How can a small protein grip a surface built largely of β-strands? Oily side chains there need covering, while any polar group buried alongside them needs a hydrogen-bond partner. The target here is an archaeal PRC-barrel domain-containing protein, and the binder is a 90-residue minibinder. Every structure and binding effect below is computed, and none is measured.

Target sequence: MVLELNVTERKDVITKDGKKIGTLIGANVDTKTWTVLTLVVEVFKEVIEDLKIKKSVLKAPKITLKTDIVSVVGDVVQLSVDIKELKDYI

Starting binder: GRYIIFFQAKDKKKRDKILNFVKSLLNSEVPIRAVVGSKNFLYIVLQIPANASPSAKRLLKRLVERIKKFLEEEGVGYLVFSGEVEIDDQ

Backbone model:
């Protein structure tokens, strides 16, 4: 079973090339293994357009990111990929 | 309530030190589980039923804060996710 949990403190999410894409709002967690499967990030509108994500689905401006691309967790969440590569991990 | 403390510790000695600290917090009122994932991610899971006693709820929050402080002292960045336990079949 997968549960969406909220983050207790929102943090900026920044790509390897220094682009702030949005804020961390939560995670999807596998309750069988108790591991975080994906991070849930509320993204800026311009980032959605830059990633060329189709807007035919009228949903909130958020994406899910595989934890494999998290390189630093601290005051911010730093990713190990540049913004141009981000779509491959959504 | 449920808390997951998520962090990455690439250095094995640091991981062992953190896991040993978490082991020192084991108790009979609040279950604590440590999971080692891929890429040196670690997950510390603490949860109690929604109908747990006020003392168990206070202990849960105190344990979470102790783990956060330990990670800060070790220079380890972390994320905390929280949510309610949806399954009340105990």

## Step 1: F6M and E72R

Problem: Binder F6, on strand 1, lies against target V36 and T67; E72, on helix 2, has no lasting target contact. Is F6M with E72R predicted to gain affinity?

Solution: Yes, greatly, and both mutations carry forward. M6 keeps only target V36, and R72 makes no contact. Flexible methionine may fit more easily than a rigid ring, but the contacts do not explain the gain or apportion the credit.

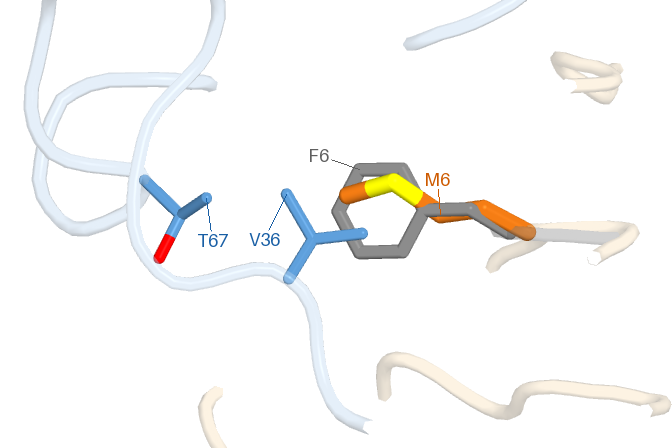
F6M near target V36 and T67, with the old side chain gray, the new one orange and target residues blue. Here and below, any dashes link polar atoms that lie close in one sampled model; only those that persist from model to model count as bonds in the text.

## Step 2: I87L

Problem: Binder I87 sits in a loop with no stable hold on the target. Is I87L likely to make the binder stickier?

Solution: No, predicted binding is about unchanged, and I87 stays. The similarly oily leucine finds no partner either.

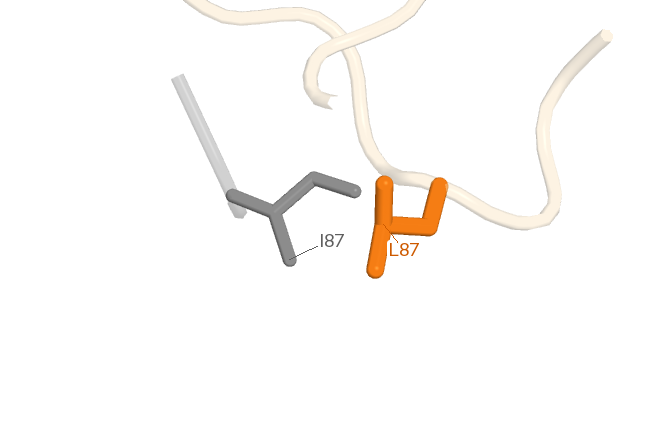
I87L, with no target residue close enough to draw.

## Step 3: Y43F and F81K

Problem: Binder Y43, on strand 3, touches target T35 and V36; F81, on strand 4, covers target L5, N6, V7, L24, G26 and A27. Is Y43F with F81K a gain, a loss or neutral?

Solution: A large predicted loss, so both are dropped. The binder cannot be placed reliably. Charged lysine probably suits the oily patch poorly, though the missing tyrosine hydroxyl may also matter.

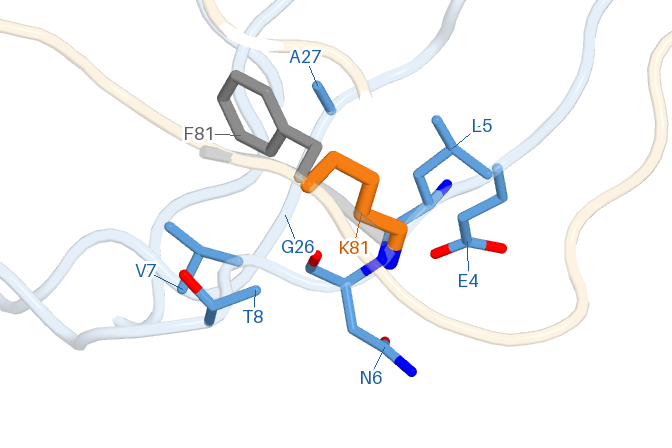
F81K overlaid on the earlier pose, near target L5, V7, G26 and A27.

## Step 4: R33Y and L79P

Problem: Binder R33, on strand 2, touches target W34; L79, on strand 4, nestles among target K11, L24, V73 and V77. Is R33Y with L79P better, worse or a tie?

Solution: Far worse in prediction; neither stays. The binder moves, with Y33 still on target W34 and P79 left with a backbone hydrogen bond to target K11. Proline plausibly distorts the strand while surrendering leucine's packing.

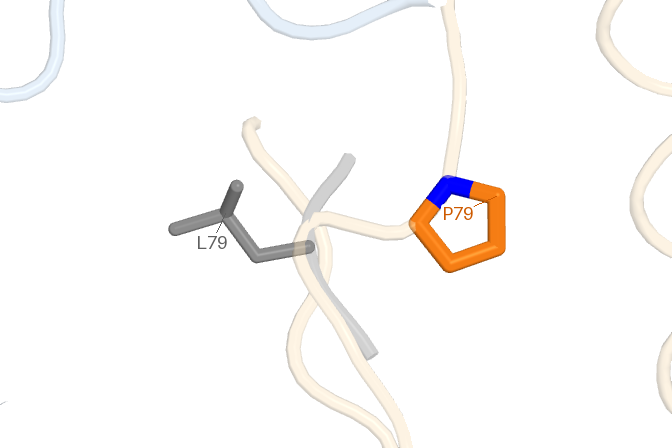
L79P, with the old binder overlaid on the new pose and no target residue close enough to draw.

## Step 5: Y78E

Problem: Binder Y78, on strand 4, only grazes target K11, V73 and G74. Does Y78E gain or lose affinity?

Solution: It loses much predicted affinity and is discarded. No dependable binding arrangement emerges. Such light contacts hardly explain this; the ring may support the binder's own fold.

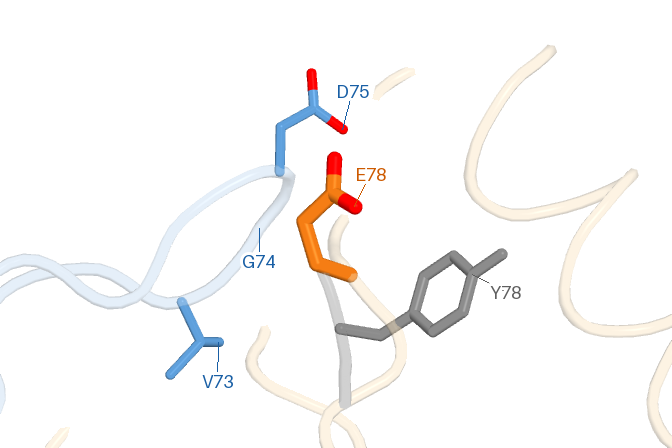
Y78E overlaid on the earlier pose, near target V73, G74 and D75.

## Step 6: Q8M and K39N

Problem: Binder Q8, on strand 1, brushes target V70 through V73; loop residue K39 touches target D68 and hydrogen-bonds to its backbone. How does Q8M with K39N compare with the best design so far?

Solution: It outperforms that design in prediction, and both mutations are kept. M8 settles against target S71 and V72, while N39 hydrogen-bonds to target D68. Better nonpolar packing, the altered bond or both could be responsible.

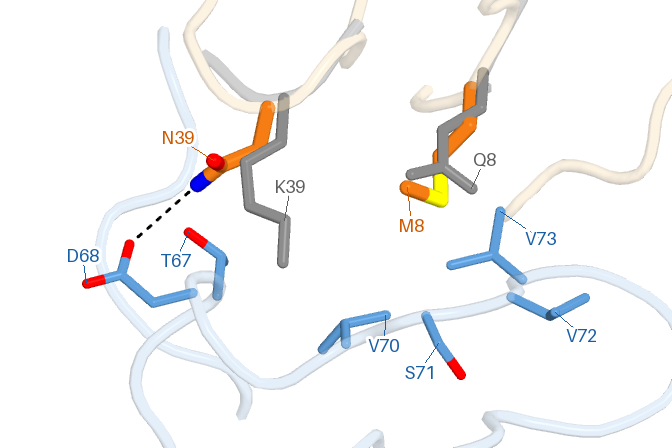
Q8M and K39N near target D68, S71 and V72.

## Step 7: L79F and F81N

Problem: Binder L79 meets target K11, L24, V73 and V77, while F81 covers the patch around target L5 and A27. Does L79F with F81N raise affinity?

Solution: No, predicted affinity falls sharply, and both are dropped. F79 takes over the former site of F81, while N81 moves to target L3, E4 and L5. The strand apparently slides, suggesting that this patch favors an aromatic ring.

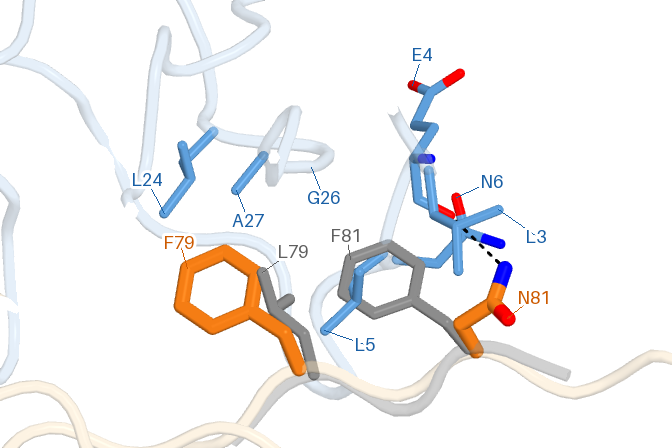
L79F and F81N near target L3, L5, L24 and A27, with the old binder overlaid on the new pose.

## Step 8: R33W and Q47Y

Problem: Binder R33 rests on target W34, which Q47, on strand 3, just reaches. Is R33W with Q47Y likely to be stickier?

Solution: No, it is predicted to be less sticky and is set aside. W33 keeps target W34, but Y47 does not engage. The added rings may be awkward to fit here.

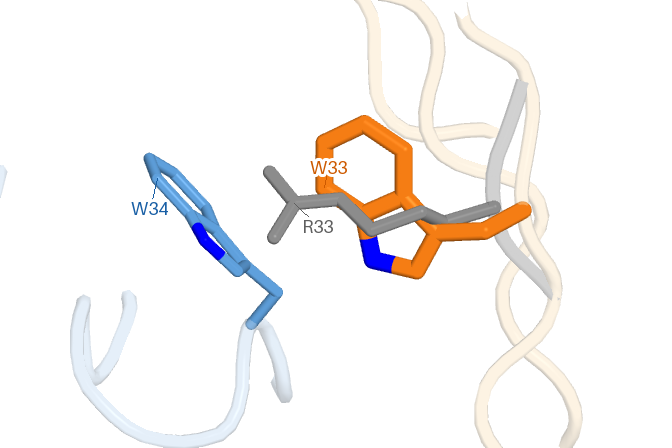
R33W beside target W34.

## Step 9: Y3K

Problem: Binder Y3, on strand 1, skims target T8. Is Y3K a gain, a loss or neutral?

Solution: A predicted gain, and it carries forward. K3 has no lasting contact, but binder M6 now also reaches target L5, V29 and W34, while binder R2 lets go of target L3, L5 and W34. The benefit seems indirect, perhaps a reseating of strand 1.

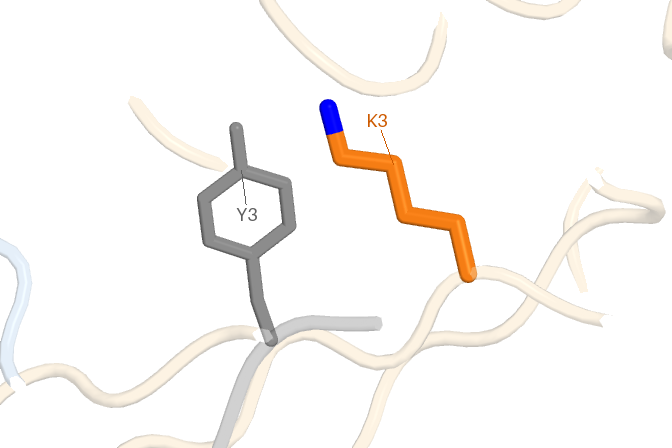
Y3K, with the old binder overlaid on the new pose and no target residue close enough to draw.

## Step 10: M6Y and F41Q

Problem: Binder M6 spans target L5, V29, W34, T35 and V36; F41, on strand 3, covers target T67 and V70. Is M6Y with F41Q better, worse or a tie?

Solution: Far worse, as modelled; neither stays. Y6 only grazes target T67, V70 and V73, Q41 scarcely reaches target T67, and binder M8 loses packing. Both changes add polarity, probably weakening the oily face.

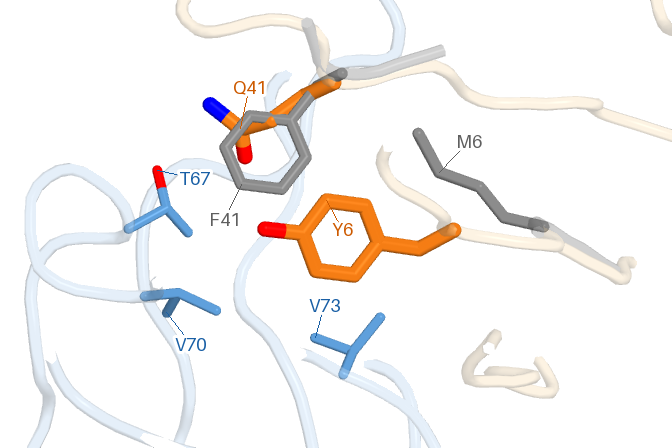
M6Y and F41Q near target T67, V70 and V73, with the old binder overlaid on the new pose.

## Step 11: R33L and V80T

Problem: Binder R33 touches target W34; V80, on strand 4, lies against target T8 and hydrogen-bonds to it through the backbone. Does R33L with V80T gain or lose affinity?

Solution: Neither; predicted affinity is roughly conserved, and the pair is not adopted. All these contacts survive, plausibly because leucine can cover tryptophan and threonine shares valine's branched shape.

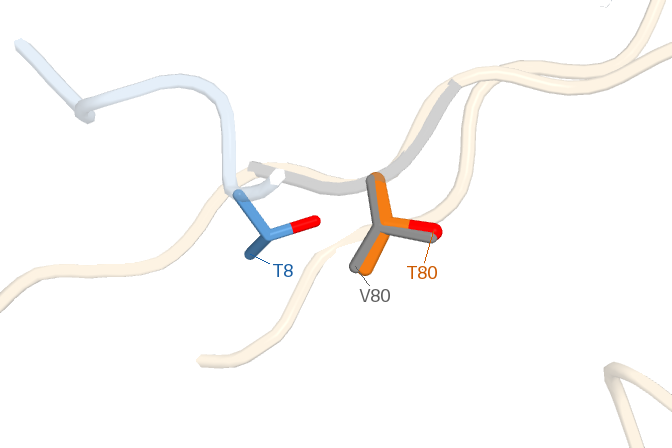
V80T beside target T8.

## Step 12: E29K and V36L

Problem: Neither binder E29, in a loop, nor V36, on strand 2, holds the target. How does E29K with V36L compare with the best design so far?

Solution: It closely matches in prediction and is not kept. Both new side chains remain unengaged, which may be why even a charge reversal matters little.

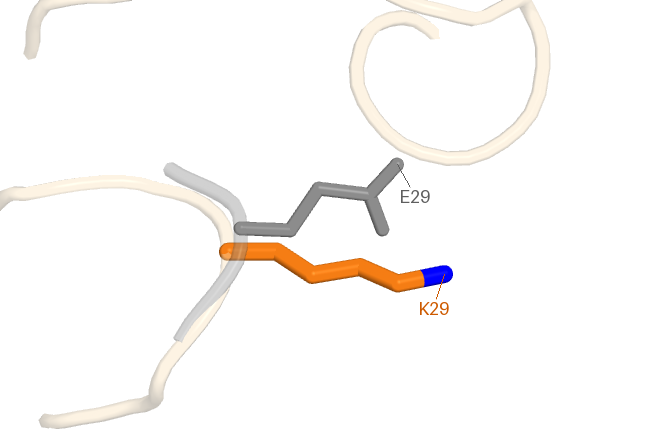
E29K, with no target residue close enough to draw.

## Step 13: N39E and F41K

Problem: Binder N39 now only brushes target D68, while F41 covers target T67 and V70. Does N39E with F41K improve affinity?

Solution: No, predicted affinity drops, and both are discarded. K41 hydrogen-bonds to the backbone of target T67 but loses V70, and binder M6 loses packing. E39 lies near target D68, so like charges may also repel.

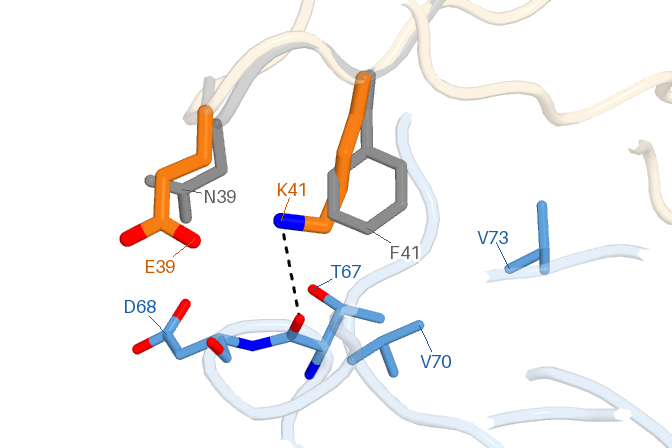
N39E and F41K near target T67, D68 and V70.

## Step 14: M6V and A9V

Problem: Binder M6 stretches from target L5 to the patch around W34; A9, on strand 1, skims target V73. Is M6V with A9V likely to be stickier?

Solution: No, predicted binding is about the same, so neither stays. V6 keeps only target L5, and V9 still skims target V73. Methionine's reach seems dispensable here, perhaps offset by new contacts from binder K10 and Q47.

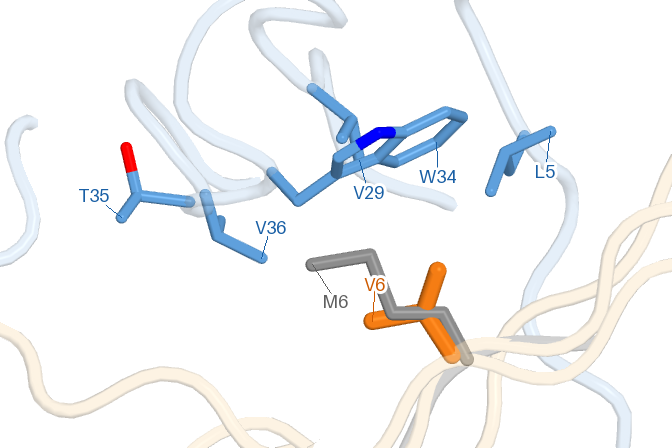
M6V near target L5, V29, W34 and V36.

## Step 15: M6I and R33P

Problem: Binder M6 and R33 both touch target W34, with M6 also meeting target L5, V29, T35 and V36. Is M6I with R33P a gain, a loss or neutral?

Solution: A predicted loss, and both are dropped. I6 retains target L5, V29 and W34, while P33 disengages. Since valine was tolerated at position 6, strand-disrupting proline is the likelier cause.

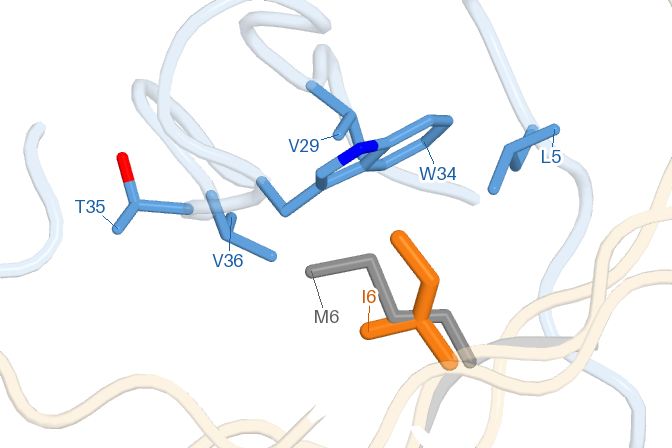
M6I near target L5, V29, W34 and V36.

## Step 16: A9E

Problem: Binder A9 lightly touches target V73. Is A9E better, worse or a tie?

Solution: Worse in prediction, so alanine stays. E9 grazes target S71, V72 and V73, while binder M6 loses target L5, V29 and W34. A charge beside these valines may unsettle strand 1.

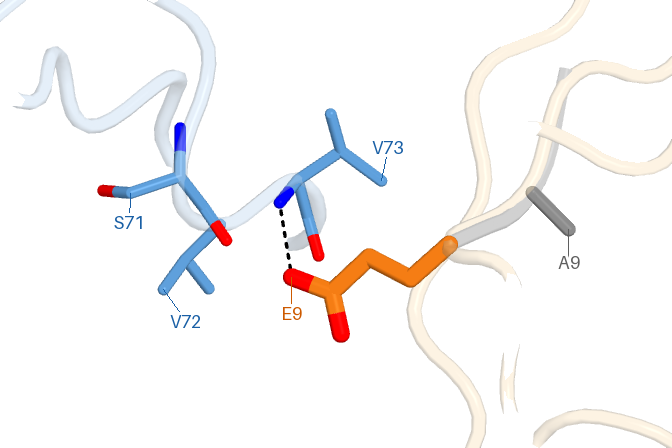
A9E near target S71, V72 and V73.

## Step 17: V80I and F81S

Problem: Binder V80 pairs its backbone with target T8, and F81 covers the patch around target L5 and A27. Does V80I with F81S gain or lose affinity?

Solution: It loses heavily in prediction and is discarded. The binder slips: I80 pairs with target N6, and S81 merely brushes target L3, E4 and L5. Losing the ring probably removes an anchor.

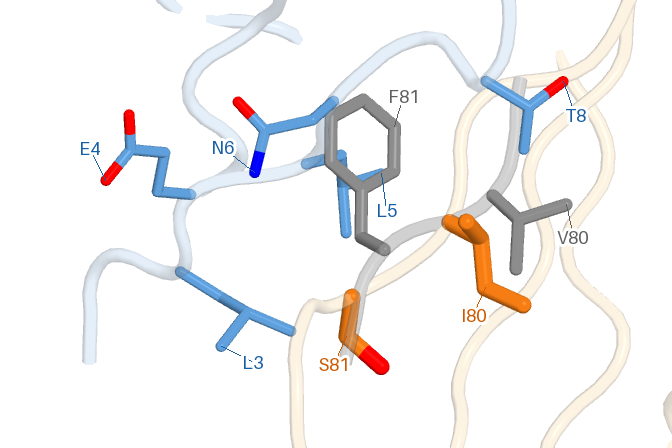
V80I and F81S near target L5, N6 and T8, with the old binder overlaid on the new pose.

## Step 18: E84D

Problem: Binder E84, on strand 4, just reaches target L3. How does E84D compare with the best design so far?

Solution: The two are predicted to bind about equally, and E84 stays. The shorter aspartate loses a contact that apparently contributes little.

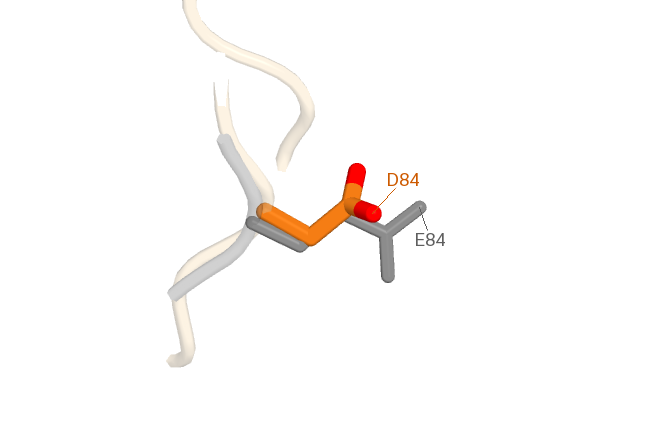
E84D, with no target residue close enough to draw.

## Step 19: K10R and I87L

Problem: Binder K10, on strand 1, rests on target S71; I87 has no regular partner. Does K10R with I87L increase affinity?

Solution: No, predicted affinity is essentially unchanged, and neither is kept. R10 adds a hydrogen bond to the backbone of target S71, and L87 reaches target M1 and W34. These contacts may be too exposed to help.

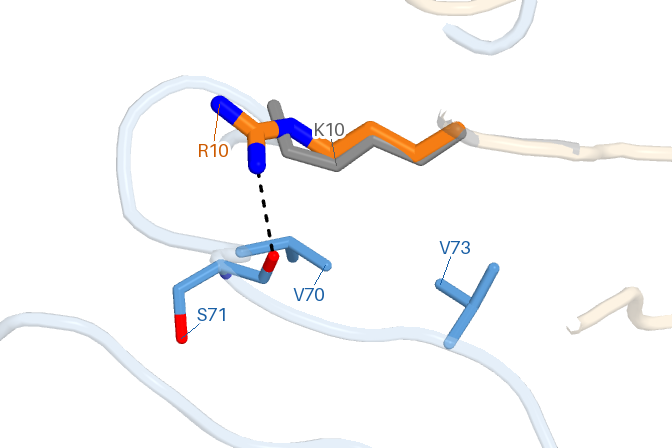
K10R near target V70, S71 and V73.

## What this target wants

The overall best design comes from step 9 and carries Y3K, F6M, Q8M, K39N and E72R. It is predicted to bind far better than the start, with a confidently modelled interface.

Final binder: GRKIIMFMAKDKKKRDKILNFVKSLLNSEVPIRAVVGSNNFLYIVLQIPANASPSAKRLLKRLVERIKKFLREEGVGYLVFSGEVEIDDQ

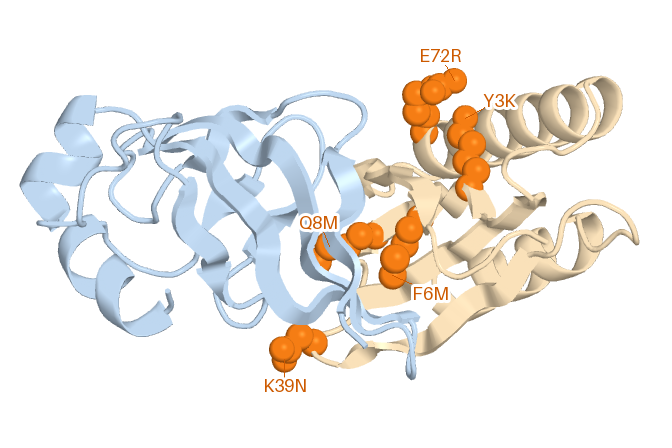
The final complex, with the target pale blue, the binder pale orange and side chains changed from the start as orange spheres.

The predictions favor a binder whose strand 4 pairs with the target's backbone, V80 with target T8 and S82 with target N6; threonine also serves at 80. They favor phenylalanine at 81 over target L5, V7, L24, G26 and A27, and leucine at 79 against target L24, V73 and V77. Every replacement at 79 or 81 fares far worse, although each comes with another mutation.

Alongside this strand, they favor a largely oily face. Binder I4, M6 and V45 gather around target W34, with valine also tolerated at 6. Binder M8 ends up against target V36, L39 and T67, F41 against target T67 and V70, and Y43 against target T35 and V36. Lysine is preferred to tyrosine at 3, while Y78 is worth keeping despite its light contacts.

The predictions argue against glutamate at 9 or 78 and, less directly, against proline in the contacting strands or polar replacements at 41 and 81. Extra contacts at the rim bring no evident predicted gain.